The target is baculoviral IAP repeat-containing protein 5.2 from the nematode Steinernema, or possibly one domain of it. Its site combines a short helical stretch near the N-terminus with a long one near the C-terminus.

Target sequence: MTSSSGENEAISEHGAFVDPKYRLMTFKDWIYDSDPAALCTSKKLAEAGFISAVTPDDPYAASCAFCLKTLEWEAHDEPEQEHKSHCPKCLFVTMMLGDAPKELTVEDSIRLIFYRYGNVNCAVFRELHKRGELFEANIRDQLEKLTKNLQ

Starting minibinder, 63 residues with two helices: MDDDDDDGSATGRFRKIAKKLLFIRALAFIFRLVREKLPKASKKKRKKIIQKLVKNLINFIKQ

Predicted starting complex, target first:
Amino acid sequence: MTSSSGENEAISEHGAFVDPKYRLMTFKDWIYDSDPAALCTSKKLAEAGFISAVTPDDPYAASCAFCLKTLEWEAHDEPEQEHKSHCPKCLFVTMMLGDAPKELTVEDSIRLIFYRYGNVNCAVFRELHKRGELFEANIRDQLEKLTKNLQ
Amino acid sequence: MDDDDDDGSATGRFRKIAKKLLFIRALAFIFRLVREKLPKASKKKRKKIIQKLVKNLINFIKQ
């Protein structure tokens, strides 16, 4: 028996990002951290629920760790305001980004973890579904060629 | 097909289930499409074509 045998694997796999410190750690040399006028620092992004989504082709990208919405950031953008305006139904927005500070309860943390887990799985399914549609189109093409040869 | 999935994580297990569901859907699609598009082909010929397309599906899912 391993020490993790009694743990819910979804909690282990997705739980780190409940802690804003781990969200902050995803930002490596974030482009707006060197700009003293910028509002969308990695600290502010992490506090607003974001993790780095930087790629070589998109150095301005950060995504909500929970709703998975990816935004491309500009220096004057305020992370909390942008999250609320773009994603009003995100559970992190509705739970944590209200008018008053909120401390996470254990229940709140579990809700955020499973919210993220569900969204990640939906994204996986959506990508596989797209691949399936491409397969179906290919099969239709193959059969049209076969029908031509038969008749 | 099921043997090729990562099952060490919760997301990996979900991927395995999602691939199985999409395989079943694609299999049903192949059967329906062949019956619809090859109505004049013999039962033997349609079966042979279905077997070929199912082989292609299995290879596609393994990608």
């Amino acid at each position: 028996m391993t020490s993790s045998s009694g743990e819910n694997e979804a909690i282990s796999e997705h739980g780190a990002f409940v802690d804003p410190k781990y969200r902050l750690m995803t930002f490596k040399d974030w482009i707006y951290d060197s700009d003293p006028a910028a509002l969308c620092t990695s600290k502010k992004l992490a506090e607003a629920g974001f993790i780095s989504a930087v790629t070589p082709d998109d150095p301005y990208a950060a995504s909500c760790a929970f709703c998975l919405k990816t935004l491309e950031w500009e220096a004057h953008d305020e992370p909390e305001q942008e999250h609320k305006s773009h994603c009003p139904k995100c559970l992190f927005v509705t739970m944590m980004l209200g008018d008053a500070p909120k401390e996470l309860t254990v229940e709140d943390s579990i809700r955020l973890i499973f919210y993220r887990y569900g969204n990640v799985n939906c994204a996986v399914f959506r990508e596989l579904h797209k691949r399936g549609e491409l397969f179906e189109a290919n099969i239709r093409d193959q059969l049209e060629k076969l029908t031509k040869n038969l008749q | 097909m099921d043997d090729d999935d990562d099952d060490g994580s919760a997301t990996g297990r979900f991927r395995k289930i999602a691939k199985k569901l999409l395989f079943i859907r694609a299999l049903a699609f192949i059967f329906r499409l062949v019956r619809e598009k090859l109505p004049k082909a013999s039962k033997k010929k349609r079966k042979k074509i279905i077997q070929k397309l199912v082989k292609n599906l299995i290879n596609f899912i393994k990608q």

All structures and binding outcomes here are model predictions, and experiments might disagree. Each step makes several swaps in the parent, the best binder so far.

## Step 1

Do p.Asp3Asn, p.Leu53Phe and p.Phe60Val hurt or help predicted binding?

They help, giving a new parent. On the second helix, Phe53 inherits leucine's contacts with target Ile139 and Leu143, perhaps filling that greasy patch better. Val60 retains target Arg131 and Phe135, and binder Ile61 gains a backbone hydrogen bond to that arginine. Loop position 3 stays unengaged.

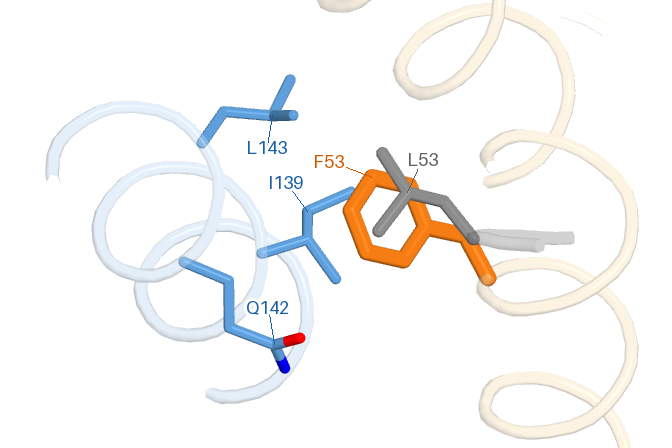
Binder swap p.Leu53Phe, old side chain gray and new orange, with target Ile139, Gln142 and Leu143 in blue. Only one of the repeated predictions is pictured each time, with dashes for its possible hydrogen bonds; only those that persist from model to model count as bonds in the text.

## Step 2

Is modelled binding worse or better with p.Met1Asp, p.Ala10Val and p.Leu21Gln?

Better, and all three carry forward. On the first helix, Val10 keeps alanine's hold on target Glu13 and Tyr117 and adds packing against Glu9. Its extra bulk plausibly helps, since positions 1 and 21 make no lasting contact.

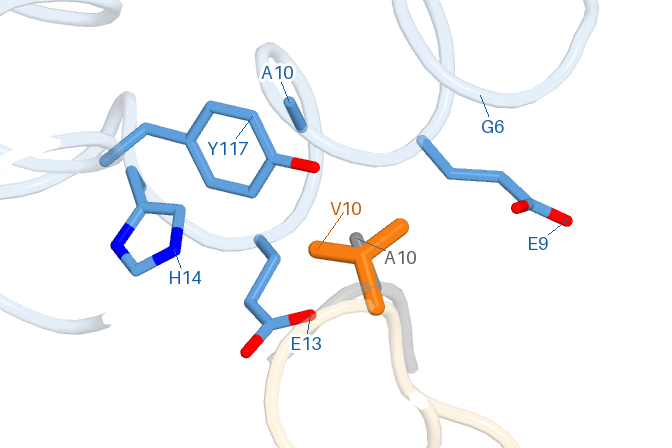
p.Ala10Val near target Glu9, Glu13 and Tyr117.

## Step 3

How do p.Arg15Gln, p.Leu22Val and p.Phe29Leu affect the computed bound state?

It is strongly destabilised, so the parent stays. Gln15 and Val22 still meet target Val124 and Leu128 respectively, but Leu29 loses the ring's contact with target Arg140. Three smaller side chains may leave the first helix loosely seated.

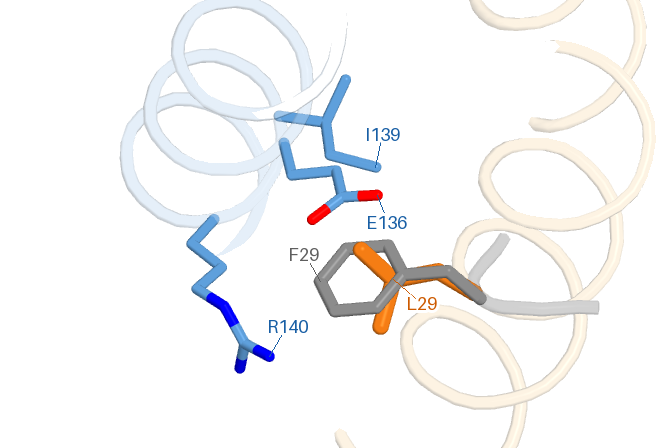
p.Phe29Leu with target Glu136, Ile139 and Arg140.

## Step 4

Would p.Arg15Phe, p.Phe53Ser and p.Gln63Ser count as affinity-maturing?

No, predicted affinity erodes sharply, and no reliable complex emerges. In the parent, Arg15 rests on target Val124 and Gln63 only grazes the target. Small, polar serine probably cannot replace Phe53 against the hydrophobic patch.

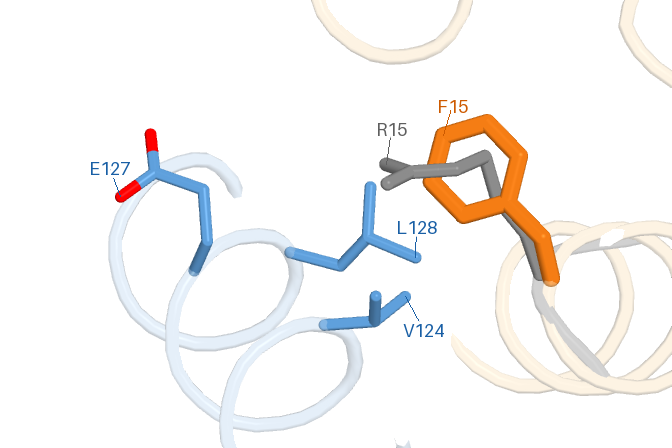
p.Arg15Phe with target Val124, Glu127 and Leu128.

## Step 5

Would the binder bind better or worse after p.Phe14Pro, p.Phe53Ile and p.Val60Glu?

Far worse, the model suggests. Helix-disrupting Pro14 keeps target Val124 but loses Asn121 and Phe125, while Glu60 lets go of target Arg131. Ile53 actually adds target Leu146, so the other two look more suspect.

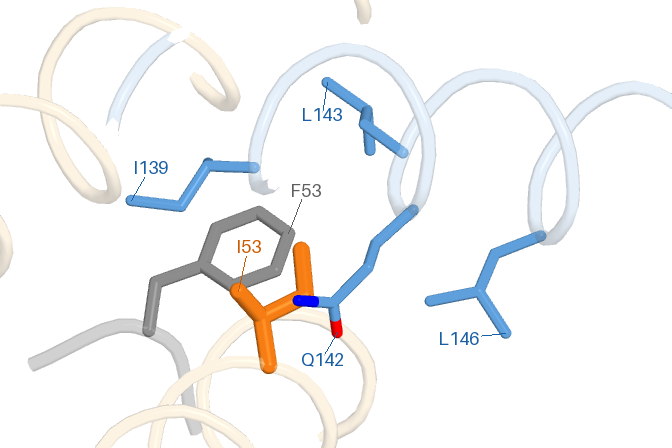
p.Phe53Ile with target Ile139, Gln142, Leu143 and Leu146.

## Step 6

Which way does predicted binding move with p.Ser9Tyr, p.Phe29Lys, p.Val60Trp and p.Lys62Tyr?

Steeply downward, with no dependable placement of the binder. Lysine puts a charge where Phe29 lay against target Ile139 and Arg140, a likely mismatch. Trp60 may crowd target Phe135, though phenylalanine fitted there originally. Positions 9 and 62 had only glancing contacts.

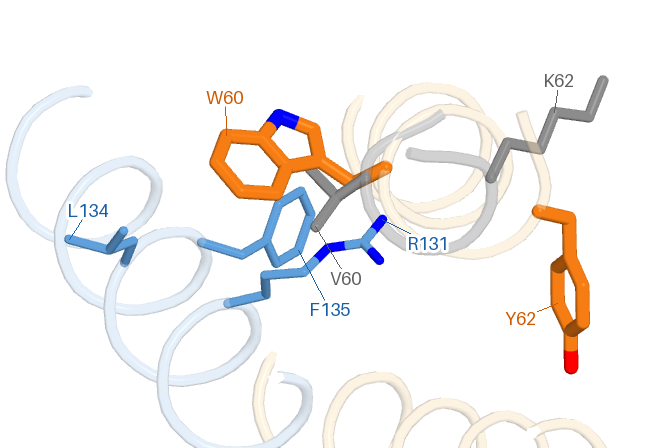
p.Val60Trp and p.Lys62Tyr with target Arg131, Leu134 and Phe135.

## Step 7

Do p.Arg25Phe, p.Phe53Glu and p.Ile61Glu hurt or help modelled binding?

They hurt badly, leaving the complex uncertain. Phenylalanine cannot reproduce Arg25's salt bridge to target Glu136 or hydrogen bond to His129, and Glu53 would bury a charge against target Ile139 and Leu143. Ile61 had bonded through its backbone.

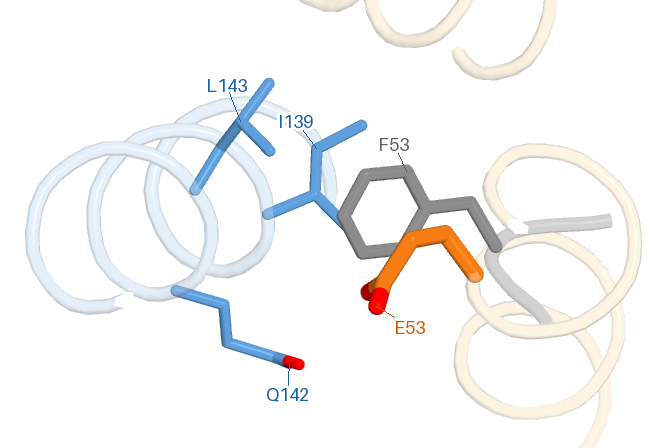
p.Phe53Glu, laid onto the parent's pose, with target Ile139, Gln142 and Leu143.

## Step 8

Is predicted binding worse or better with p.Val10Asp, p.Thr11Gly, p.Ile30Ser and p.Phe53Leu?

Much worse. Asp10 trades packing for likely repulsion from target Glu13, Gly11 loses threonine's hydrogen bond to that glutamate, and Ser30 gives up target Phe135. Leu53 keeps the ring's partners.

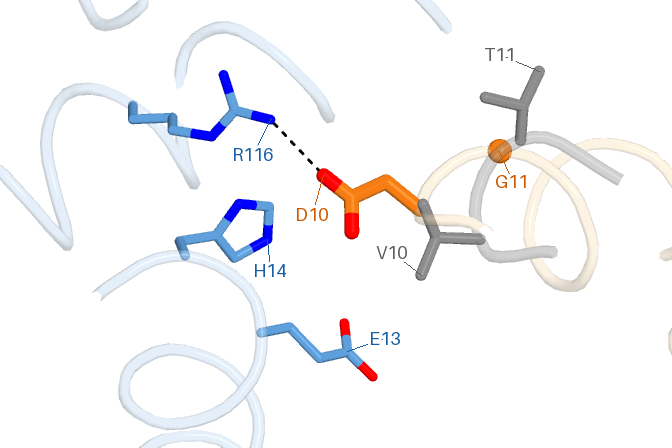
p.Val10Asp and p.Thr11Gly near target Glu13, His14 and Arg116, with the parent laid onto the new pose.

## Step 9

What do p.Ser9Thr, p.Ile17Lys, p.Arg46Gln and p.Asn56Gln do to the modelled bound state?

It is stabilised, and this becomes the parent. Loop residue Thr9 nestles against target Glu13, which serine only brushed. The longer Gln56 exchanges contact with target Phe135 for a hydrogen bond to Gln142. Either could contribute; positions 17 and 46 stay off the interface.

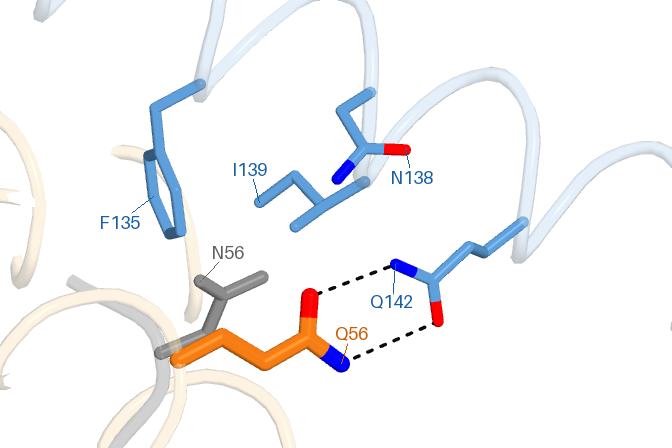
p.Asn56Gln with target Phe135, Asn138, Ile139 and Gln142.

## Step 10

Are p.Leu22Arg, p.Phe29Tyr, p.Leu33Val and p.Phe53Tyr affinity-maturing changes?

No, computed affinity drops heavily, without a trustworthy pose. Arg22 brings charge to target Leu128, both tyrosines bring hydroxyls near target Ile139, and Val33 shortens another contact there. The surface may resist added polarity.

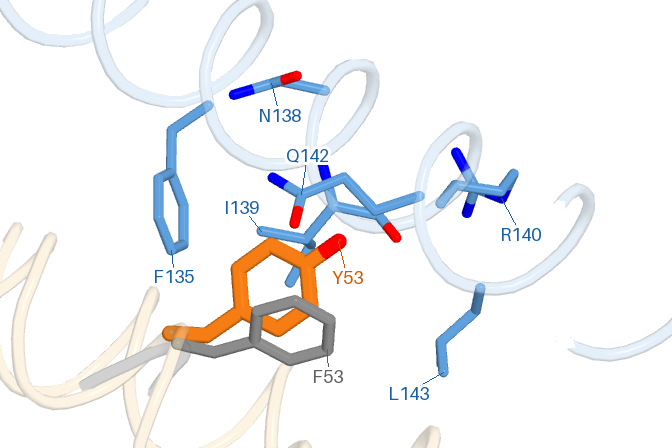
p.Phe53Tyr, laid onto the parent's pose, near target Ile139, Gln142 and Leu143.

## Step 11

Should binding be better or worse after p.Asp2Asn, p.Ala18Leu and p.Lys37Arg?

Neither: it is predicted to be similar, and the parent stays. Leu18 reaches target Val124, Phe125 and Leu128, but binder Phe14 and Leu22 lose the latter two, suggesting redistributed packing. Arg37 keeps target Leu143 while nearing the like-charged Arg140. Position 2 remains free.

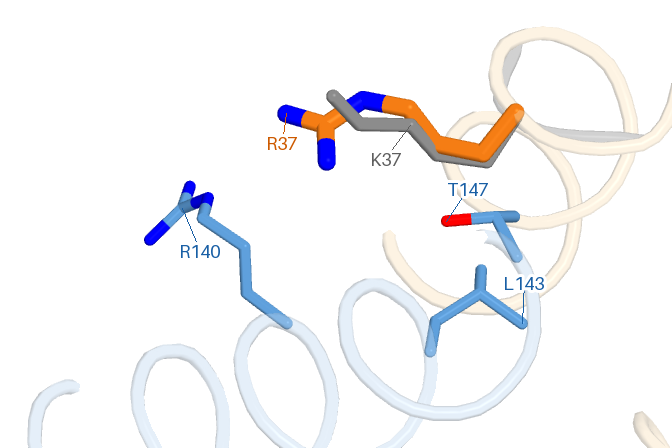
p.Lys37Arg with target Arg140, Leu143 and Thr147.

## Step 12

In which direction do p.Phe14Ser, p.Lys19Ala, p.Leu22His and p.Phe53Val move computed binding?

Far downward, and no convincing complex forms. The swaps shrink or polarise side chains that covered target Val124, Phe125, Leu128 and Ile139, probably weakening both helices' grip.

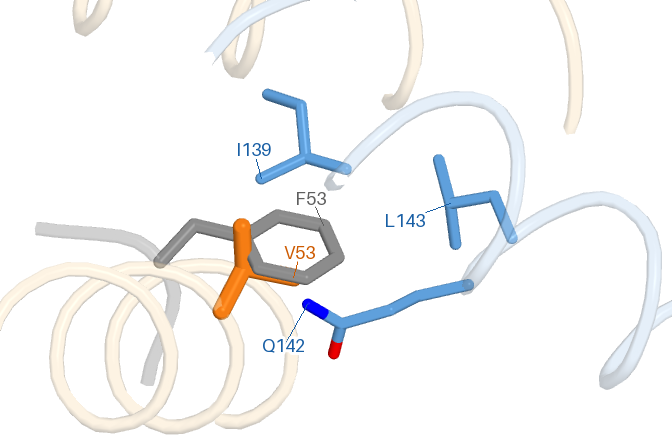
p.Phe53Val, laid onto the parent's pose, with target Ile139, Gln142 and Leu143.

## Step 13

Do p.Ala18Ser, p.Phe53Met and p.Leu57Ile hurt or help predicted binding?

They hurt greatly, and the pose is unresolved. Ala18 hardly reached the target. Flexible Met53 and beta-branched Ile57 remain hydrophobic, so shape may matter against target Ile139 and Phe135.

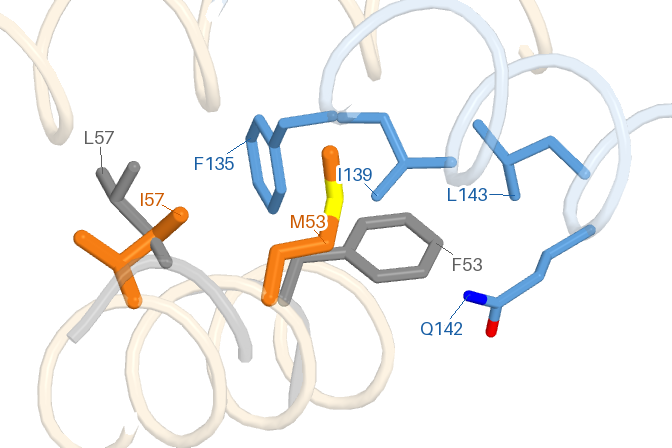
p.Phe53Met and p.Leu57Ile, laid onto the parent's pose, with target Phe135, Ile139, Gln142 and Leu143.

## Step 14

Is computed binding worse or better with p.Leu22Lys, p.Leu33Val and p.Ile61Val?

Far worse. Lys22 adds target Phe125 and His129 to Leu128, but may pay for burying its charge. Val33 loses target Ile139 and Arg140, and Val61 drops the backbone bond to target Arg131.

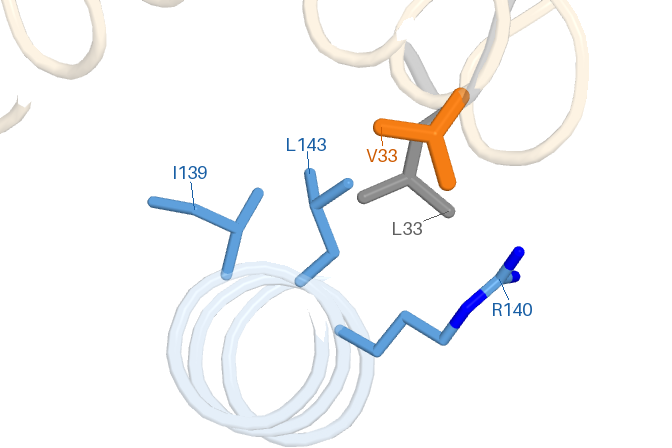
p.Leu33Val with target Ile139, Arg140 and Leu143.

## Step 15

How does the predicted bound state respond to p.Leu27Thr, p.Leu33Ala and p.Lys45Gln?

It is essentially unaltered, so the parent stays. Ala33 surrenders leucine's packing and only skims target Leu143, while binder Leu38 picks up target Leu146. Positions 27 and 45 had little or no contact. Lost bulk at 33 therefore seems insufficient to explain the valine variants.

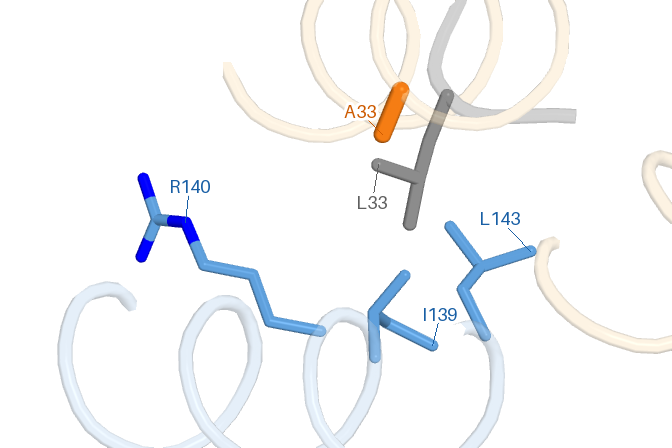
p.Leu33Ala with target Ile139, Arg140 and Leu143.

## Step 16

Would p.Val10Ala, p.Arg13Phe, p.Ile30Pro and p.Gln56Glu mature affinity?

No, modelled affinity falls sharply, and the binder sits differently. Ala10 disengages and Phe13 loses arginine's salt bridge to target Glu9. Pro30, which may kink the helix, now meets target Phe114, while Glu56 pairs with target Arg111.

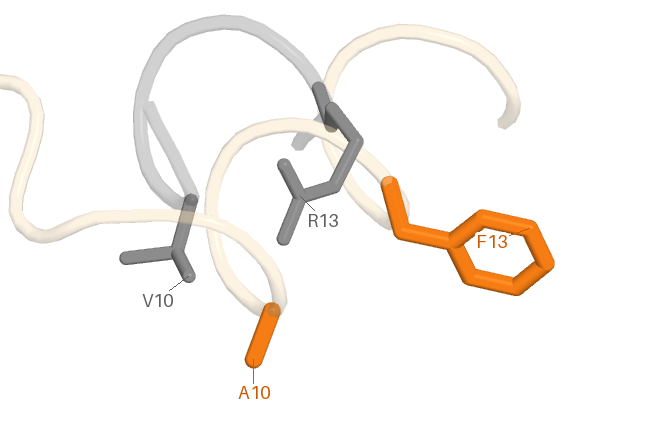
p.Val10Ala and p.Arg13Phe, with the parent laid onto the new pose and no target residue close enough to draw.

## Step 17

Would binding be better or worse after p.Lys19Thr, p.Leu22Lys, p.Lys45His and p.Phe53Leu?

Much worse by prediction, with no credible pose. Both residues that lay on target Leu128 change, and charge at 22 is again suspect. Position 45 was marginal, and leucine at 53 did fit the starting complex.

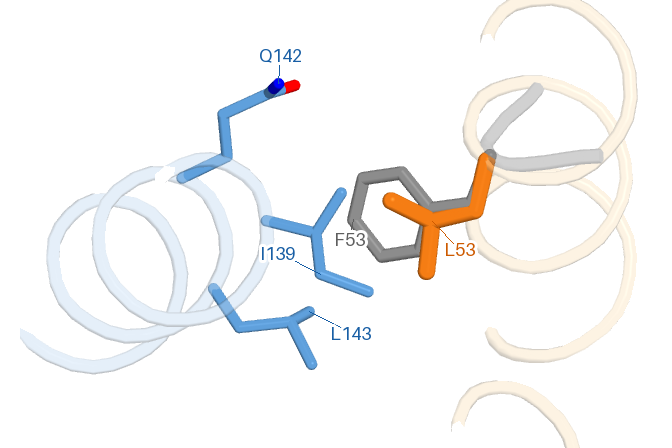
p.Phe53Leu, laid onto the parent's pose, with target Ile139, Gln142 and Leu143.

## Step 18

Which way does modelled binding go with p.Lys19Ile, p.Phe53Ile and p.Ile61His?

Sharply downward. Ile19 keeps target Leu128, Ile53 trades target Gln142 for Leu146, and His61 abandons target Arg131 for Phe135. Binder Ala26 and Ile30 lose that phenylalanine, hinting that the first helix slips.

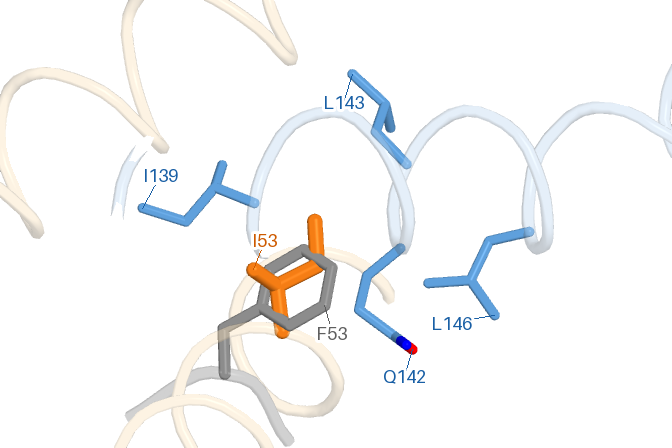
p.Phe53Ile with target Ile139, Gln142, Leu143 and Leu146.

## Step 19

Do p.Lys45Glu, p.Ile49Leu and p.Leu57Phe hurt or help predicted binding?

Neither, so the parent stays. Leu49 shifts from target Leu146 to Leu143, and Phe57 keeps target Phe135 while binder Ala26 and Val60 lose it, apparently an even exchange. Glu45 makes no lasting contact.

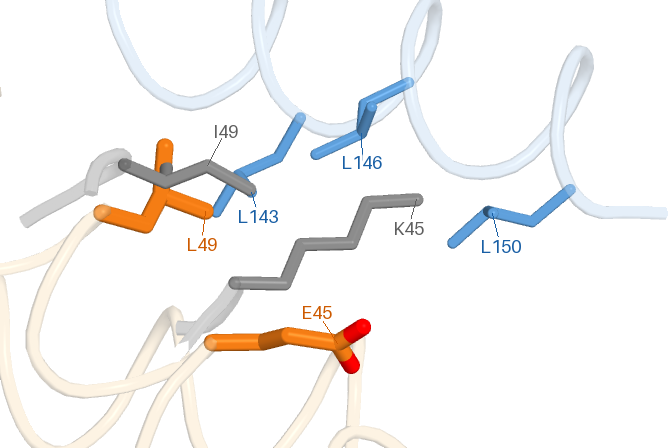
p.Ile49Leu and p.Lys45Glu with target Leu143, Leu146 and Leu150.

## What the target wants

The best design carries the swaps of steps 1, 2 and 9, and is predicted to bind far better than the start, with a confidently modelled interface.

Final sequence: DDNDDDDGTVTGRFRKKAKKQLFIRALAFIFRLVREKLPKASKKKQKKIIQKFVKQLINVIKQ

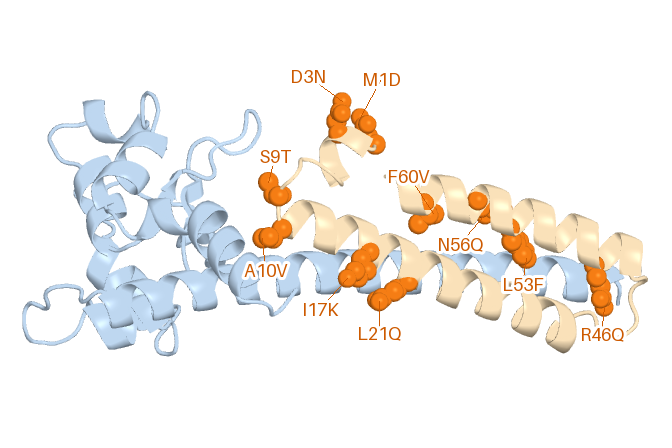
The final complex, target pale blue and binder pale orange, with side chains that differ from the start as orange spheres.

Because no swap is tested alone, individual preferences are inferences. The predictions favor hydrophobic side chains along the target's long helical face: binder Phe14 on target Val124 and Phe125, Leu22 on target Leu128, and Phe29 and Phe53 around target Ile139. Binder Ile30, Leu57 and Val60 cover target Phe135.

At the edges, they favor binder Thr9, Val10, Thr11 and Arg13 against target Glu9 and Glu13, binder Gln56 bonding to target Gln142, and the backbone of binder residues 60 and 61 holding target Arg131.

Binder positions 18, 33, 45, 49 and 57 accept some substitutions. The predictions disfavor helix prolines, an acid at binder position 10, and charged, polar or smaller replacements at 14, 22, 29 and 53.